A tyrosine in a loop, just after a lysine and a proline, marks this site on the target, a CheY-like response regulator receiver domain from Methanomicrobiales. Beside it, a helix displays a row of isoleucines bordered by charged residues.

The target sequence: MAYRILLMDDEPAICEITGILLKKLGYDPTIAVTGEEALAEYKKGRENGNPYDVIILDLTIPGGMGGREVISIIRESDPDVKVLVSSGDLSDPAIISYADYGFSGVLAKPYNKVGLDQAIKSVLSS

The starting design, an 87-residue minibinder: GKLRRRRKLLLHMIGLLQEYIDDLLEEEDDPEVIREVVKAEDDLKIIERLARNADDEELRRLETEFYRIFRKIKRIMERERRRRKKQ

Modelled complex:
């Protein structure tokens, strides 16, 4: 049974290519391109008894709800789901102090196939 | 600021597509498909080199070219998927 991964990023190429890489690594990816879509997918999984195992949230979605806003909402009712925050700005407080924001770990950009797998495995084993 | 962030994003996307292409080439036996994919890979290397020092106008052109290459790879893979289903 493949681990279910929810990936939130607004960039089409990142979504599509990372989705392909996740499948090749043996994961079951679902893509959301907005914070609202990510929350809808997350809630649907819980309601259907098939929750996501790891959620990957892009920290910043220009003009919209980013990772900070999404994790805040998730943690109102779910203290346990594993959530990676992803960003190219590693000086952001949400990256430096990710646990204070409710994140389980960091997926730094740029990442490759190995880095993606390592970040997911790290939060699954904690 | 914004230009530096856009450059970093383009370079990240290029790196991801390059890794996907490497995986494709390891599994592909069709010489015509290999030739098409290698050409796309060569084009990505040119874009990568140019992006490192691109100004705003040049970076916009490189972003457009990246998505052209990305769509080309997608079309190649869709064509291969259909061909394999007919066999």
């Amino acid at each position: 049974m493949a681990y279910r991964i929810l990936l939130m990023d607004d960039e089409p190429a990142i979504c599509e290519i990372t989705g392909i890489l996740l499948k090749k690594l043996g994961y079951d990816p679902t893509i959301a391109v907005t914070g609202e879509e990510a929350l809808a997918e997350y809630k649907k999984g819980r309601e259907n008894g098939n929750p996501y195992d790891v959620i990957i949230l892009d920290l910043t979605i220009p003009g919209g709800m980013g990772g900070r806003e999404v994790i805040s909402i998730i943690r109102e009712s779910d203290p346990d789901v594993k959530v990676l925050v992803s960003s190219g700005d590693l000086s952001d407080p949400a990256i430096i102090s990710y646990a204070d924001y409710g994140f389980s770990g960091v997926l730094a950009k740029p990442y490759n196939k190995v880095g993606l797998d390592q970040a997911i495995k790290s939060v699954l084993s904690s | 600021g914004k230009l530096r962030r856009r450059r970093k994003l383009l370079l990240h996307m290029i790196g991801l597509l390059q890794e996907y292409i490497d995986d494709l080439l390891e599994e592909e036996d069709d010489p015509e498909v290999i030739r098409e994919v290698v050409k796309a890979e060569d084009d990505l290397k040119i874009i990568e080199r140019l992006a490192r020092n691109a100004d705003d106008e040049e970076l916009r052109r490189l972003e457009t070219e990246f998505y052209r290459i990305f769509r080309k790879i997608k079309r190649i893979m869709e064509r291969e998927r259909r061909r394999r289903k007919k066999q």

All structures and binding outcomes here are computed predictions, and none comes from an experiment.

The binder makes contact through its first and third helices. On helix 1, H12 lies against target I14 and the loop residues K109, P110 and Y111. Binder M13, L16, L17 and Y20 cover the isoleucine row, while E19, D23 and E27 reach target K113 and K24. From helix 3, F66, Y67, F70 and K74 gather around target A13 and E16. Each candidate is made from the current lead, the best design so far, which is initially the starting design.

With L9E/L17E/Y67Q, computed binding goes down sharply. Binder L9 rests against target E11, and its replacement puts a negative charge near both E11 and D9. The glutamate at binder position 17 still touches target I17, but is a polar partner for a hydrocarbon. Binder Q67 gives up the tyrosine's hydrogen bonds to target E11 and the A13 backbone. Any of the three could contribute.

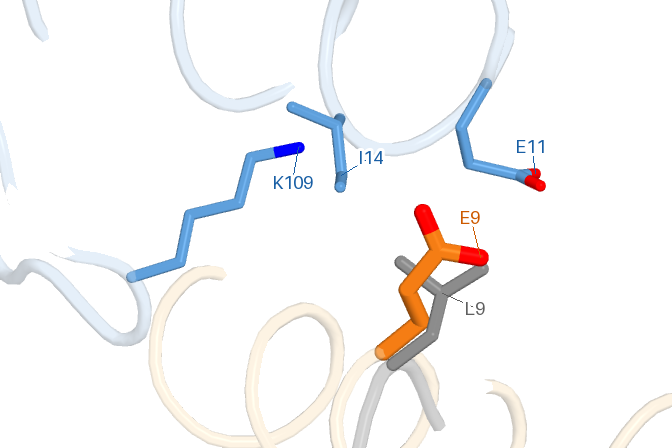
L9E near target E11, I14 and K109, with the old side chain in gray, the new one in orange and target residues in blue. These views use one predicted model apiece and draw its polar contacts as dashes; the text counts only contacts that most of the models share.

H12V/Y67H sends computed binding down. Of the histidine's partners at position 12, the small valine reaches only target K109. Binder H67 hardly grazes target E11, and E19 loses its hydrogen bond to the target K113 backbone. Both new side chains are probably too short for their places.

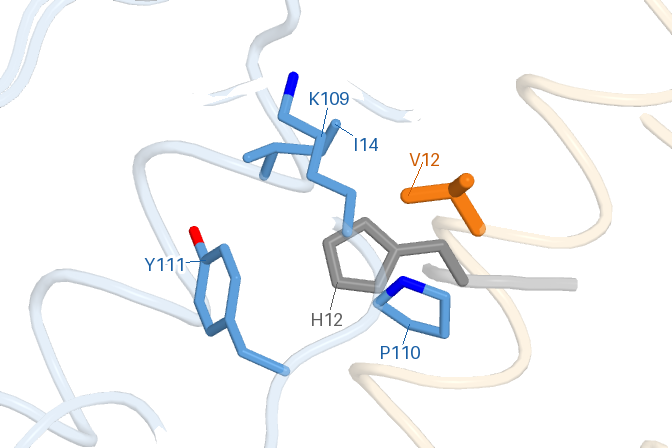
H12V beside target I14, K109, P110 and Y111.

For H12F/E63R, computed binding goes up, and this candidate becomes the current lead. Binder F12 meets the same target residues as the histidine, I14, K109, P110 and Y111, with a larger, nonpolar ring that may suit them better. On helix 3, E63 has no lasting contact, whereas R63 forms a salt bridge with target E11. Binder L9 meanwhile eases away from that glutamate. The mutations arrive together, so neither can take the credit alone.

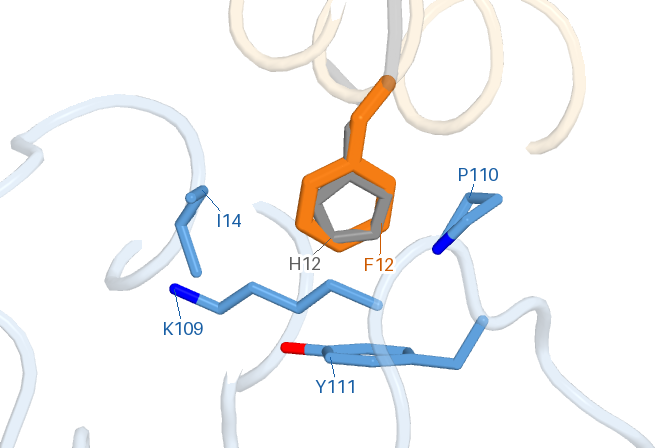
H12F with target I14, K109, P110 and Y111 around it.

E19K/E27S/F66I brings computed binding far down. None of the new side chains holds a steady contact. Position 19 lets go of target N112 and K113, position 27 loses its salt bridge to target K24, and position 66 leaves target A13. Removing acids and adding a lysine beside the target's own lysines is a plausible cause.

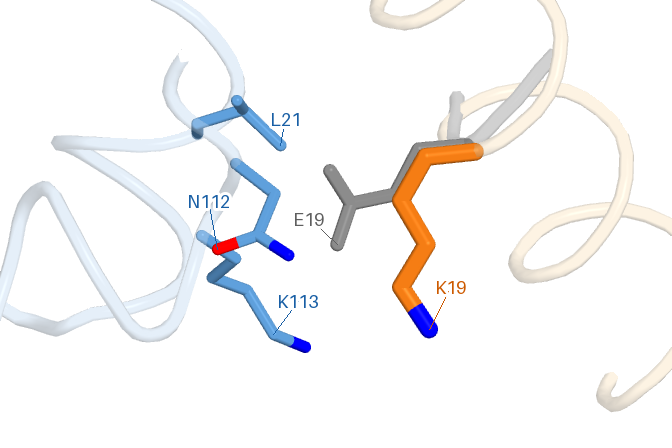
E19K near target L21, N112 and K113.

Under F12M/D23E, computed binding goes down. Binder M12 keeps the phenylalanine's partners, and E23 keeps the salt bridge to target K113 while also touching K24. Binder L16, however, loses target I14. The contacts explain little, although a flexible methionine may fill the space less well than a rigid ring.

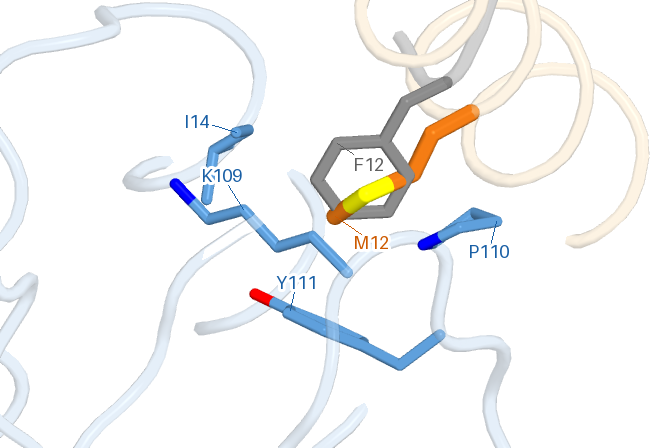
F12M against target I14, K109, P110 and Y111.

F66L/F70L/K74M leaves computed binding about level, so the current lead stays. Binder L66 no longer reaches target A13, but L70 covers A13, E16 and I17 as the phenylalanine does. Binder M74 trades the salt bridge with target E16 for packing against E16 and I20. This part of helix 3 seems to accept more than one solution.

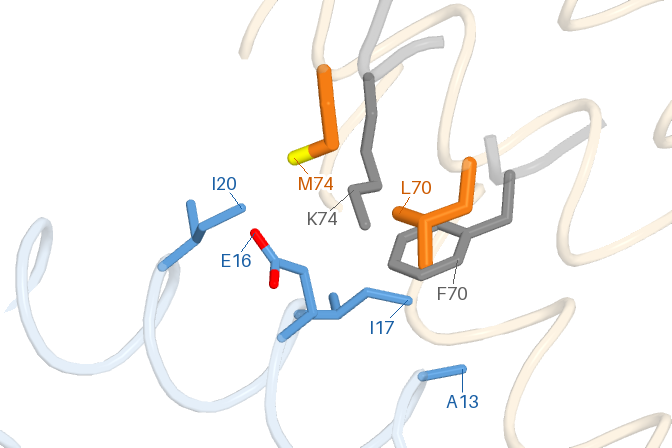
F70L and K74M over target A13, E16, I17 and I20.

After E19Q/R63K, computed binding is essentially unchanged, and the mutations are not kept. Binder Q19 still hydrogen bonds to the target K113 backbone, and K63 still pairs with target E11. An amide can accept a hydrogen bond as a carboxylate does, and lysine carries arginine's charge, which may be why these swaps are tolerated.

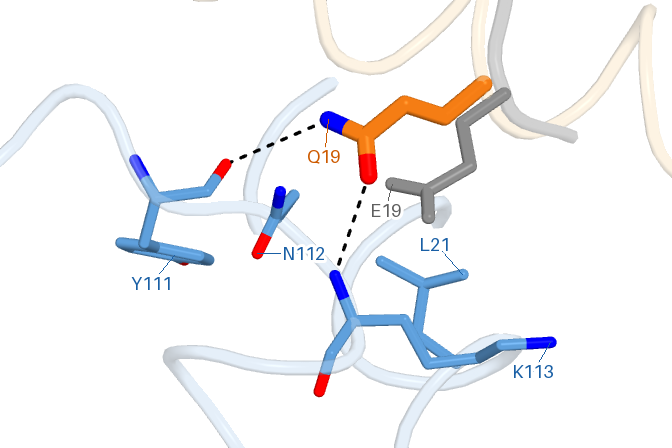
E19Q beside target L21, Y111, N112 and K113.

The pair F66M/F70Y takes computed binding down steeply. Binder M66 only brushes target A13. Binder Y70 gains a hydrogen bond to target E16 and keeps I17, but loses A13. Since the earlier F66L candidate holds level without its contact at 66, suspicion falls on the added hydroxyl at 70, though it is not tested alone. A new hydrogen bond need not mean a better interface.

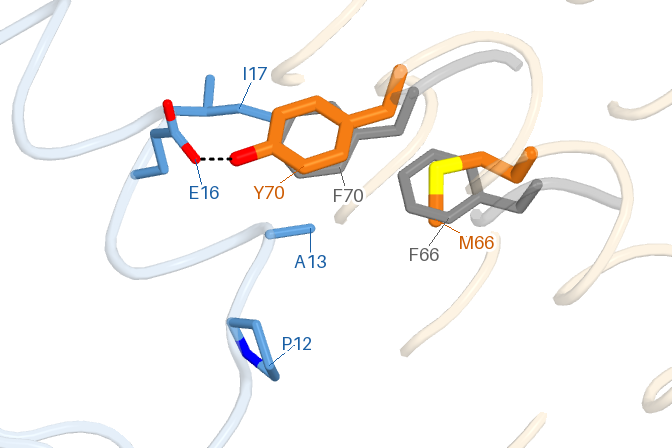
F70Y and F66M near target P12, A13, E16 and I17.

L9Y/L17R also drives computed binding a long way down. Binder Y9 settles against target E11 and I14, which the leucine scarcely reaches, yet L16 loses its contact with that isoleucine. Binder R17 remains on target I17, placing a charged side chain on a nonpolar surface. The cost of shielding that charge from water may outweigh the added packing.

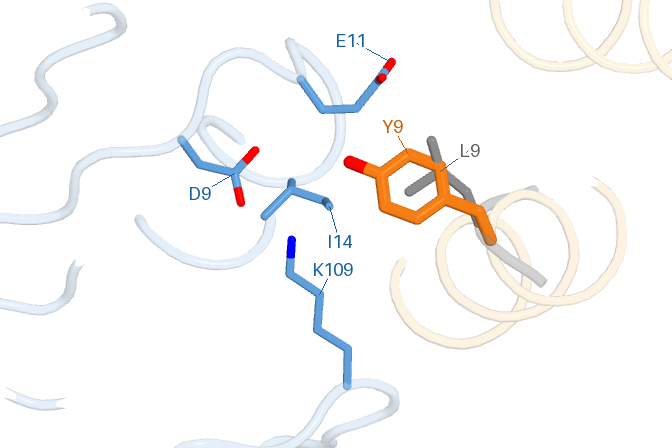
L9Y among target D9, E11, I14 and K109.

With F12A/E19P/K74F, computed binding drops heavily. The complex cannot be modelled reliably, so there are no new contacts to read. On general grounds, alanine removes the ring facing the target loop, proline can disrupt helix 1, and phenylalanine cannot form the salt bridge to target E16.

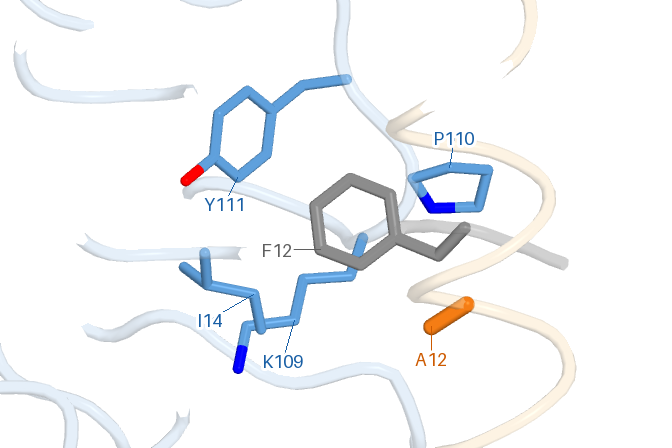
F12A shown with target I14, K109, P110 and Y111.

Next comes L9I/F12L, and computed binding goes down. Binder I9 stays as marginal as the leucine, while L12 retains the ring's partners. Nearby, binder L16 loses target I14 and Y67 loses target P12, although R5 gains a hydrogen bond to the target T60 backbone. As with methionine at 12, touching the same residues may not amount to fitting them equally well.

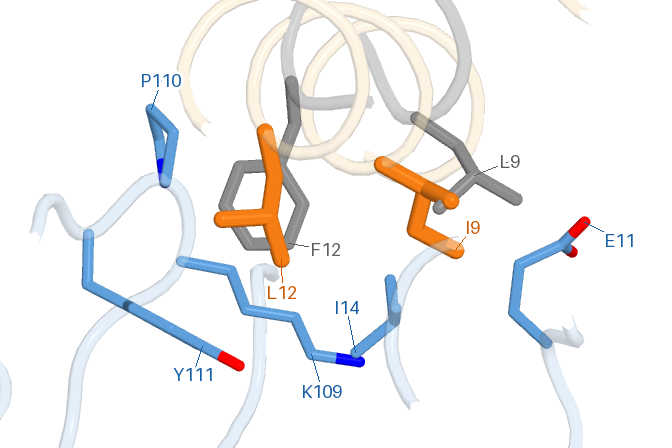
F12L and L9I near target E11, I14, K109, P110 and Y111.

F12Y/L16V/E19R pushes computed binding far down. No dependable arrangement of the two chains emerges, so any explanation is tentative. Valine shortens a side chain that spans target I14, I17 and Y111, arginine brings positive charge toward target K113, and tyrosine adds a hydroxyl that needs both room and a partner.

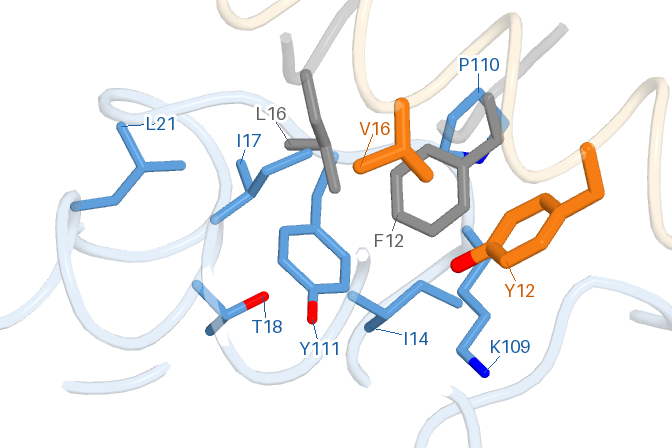
F12Y and L16V with target I14, I17, K109, P110 and Y111.

For F12L/L16I, computed binding goes down sharply. Binder L12 now touches only target G88 and K109, and I16 exchanges target Y111 for P110. Farther along, binder E19 hydrogen bonds to target N112 in place of the K113 backbone, and D23 loses its salt bridge. F12L costs less when paired with L9I, which suggests that a side chain branching close to the backbone at 16 unsettles the seating of helix 1.

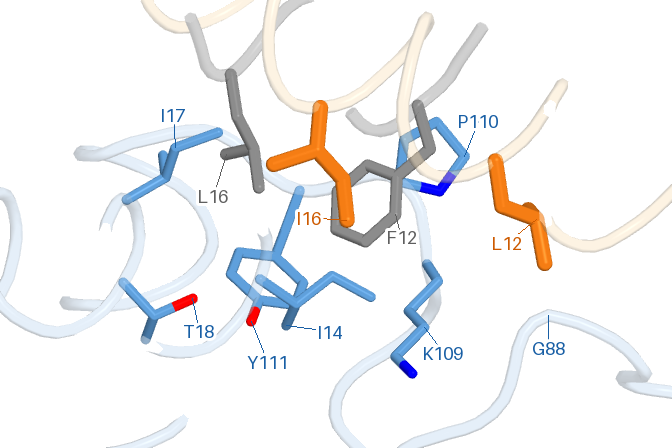
L16I and F12L beside target I14, I17, G88, K109, P110 and Y111.

L17V/F70M makes little difference to computed binding, and the current lead stands. Binder V17 still meets target I17, now joined there by binder Y20. The methionine at 70 keeps target A13 and I17 while giving up E16. Both positions appear to tolerate another nonpolar side chain.

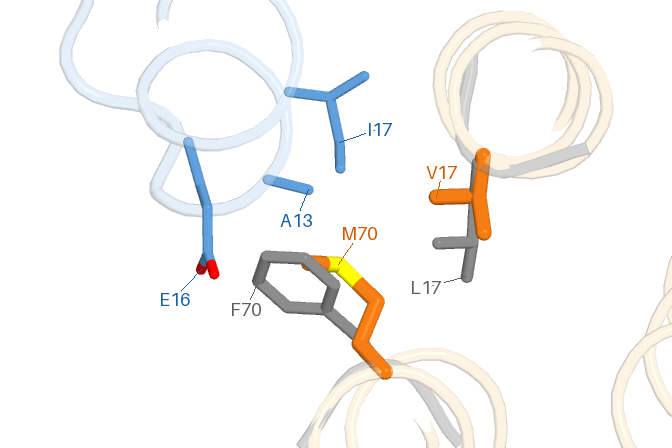
F70M and L17V against target A13, E16 and I17.

With R71A/M77D/E78K, computed binding goes up, and these mutations join H12F/E63R in the current lead. None of these helix 3 positions has a stable target contact before or after. Elsewhere, binder E19 and K74 lose some packing against target K113 and E16, respectively. The contacts do not explain the gain, and an effect on the binder's own helix is only a possibility.

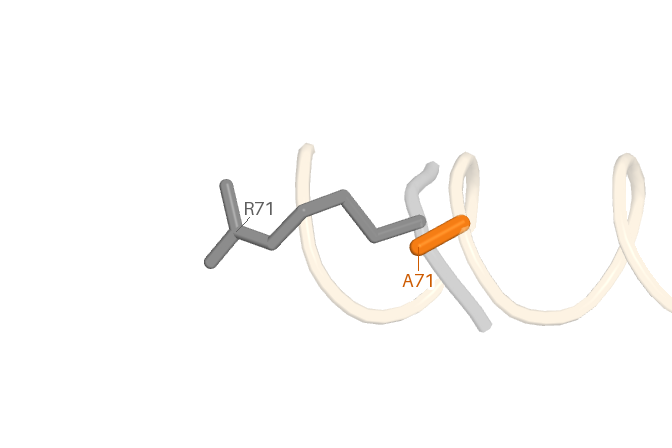
R71A on the binder, with no target residue close enough to draw.

F12Y/K45R/F70L lowers computed binding greatly against this new lead. Binder Y12 keeps target K109 and P110 but loses I14 and Y111. Binder E19 loses its hydrogen bond to the target K113 backbone, though D23 gains a salt bridge to target K24. Position 45, on helix 2, stays out of contact, and L70 keeps target A13 and I17 but not E16. Because F70L is tolerated in an earlier combination, the tyrosine is the likeliest cause.

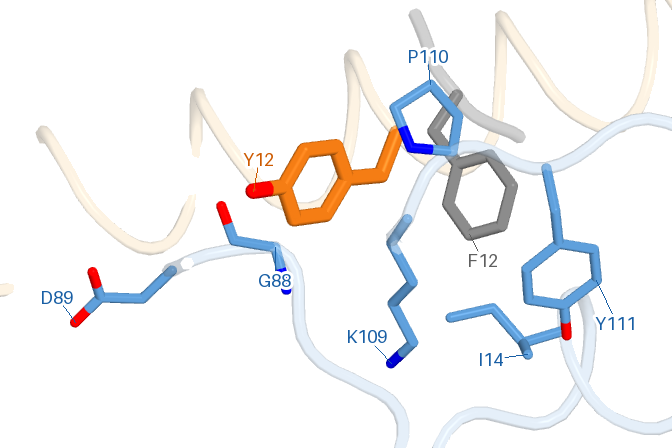
F12Y near target I14, G88, D89, K109, P110 and Y111.

Under L17Y/R63H, computed binding goes down by a wide margin. Binder Y17 still lies on target I17, but is bulkier and more polar than leucine. Binder H63 replaces the salt bridge to target E11 with a hydrogen bond, while K74 regains packing on target E16. The lost charge, a poor fit at 17, or both may be responsible.

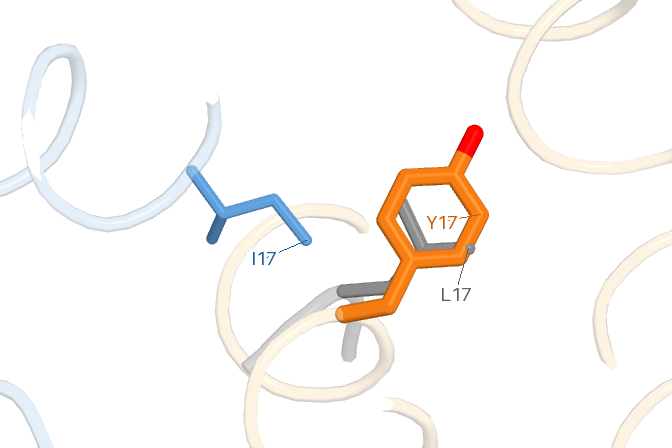
L17Y against target I17.

The best design overall therefore carries H12F/E63R/R71A/M77D/E78K. Its computed binding is far above that of the start, and its interface is predicted with confidence.

Its sequence: GKLRRRRKLLLFMIGLLQEYIDDLLEEEDDPEVIREVVKAEDDLKIIERLARNADDEELRRLRTEFYRIFAKIKRIDKRERRRRKKQ

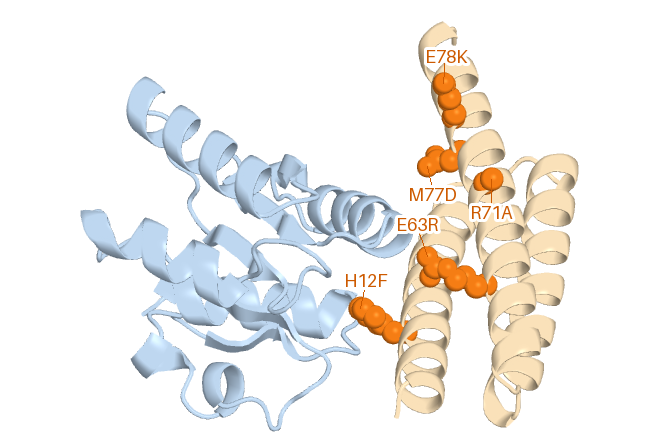
The final complex, with the target in pale blue, the binder in pale orange and the side chains that differ from the start as orange spheres.

Against this target, the predictions favor a nonpolar center with matching polar groups around it, although every preference is inferred from combined mutations. At the center, binder F12 and L16 cover target I14, I17 and the loop ending in Y111, with M13 alongside on target E11 and A13. Binder position 17 suits leucine or valine, and position 70 suits phenylalanine, leucine or methionine. At the rim, the favored designs offer arginine or lysine at 63 to target E11, tyrosine at 67 to target E11 and the A13 backbone, glutamate or glutamine at 19 to the target K113 backbone, and acids at 23 and 27 to target K113 and K24. Binder positions 66 and 74 appear less demanding, and the A71, D77 and K78 combination is favored without touching the target.

The predictions argue against smaller, flexible or hydroxyl-bearing replacements for binder F12, valine or isoleucine at 16, charged or bulky polar residues at 17, proline at 19 and tyrosine at 70. They also disfavor bringing like charges together, whether an acid at binder position 9 near target D9 and E11, or a base at 19 near target K113.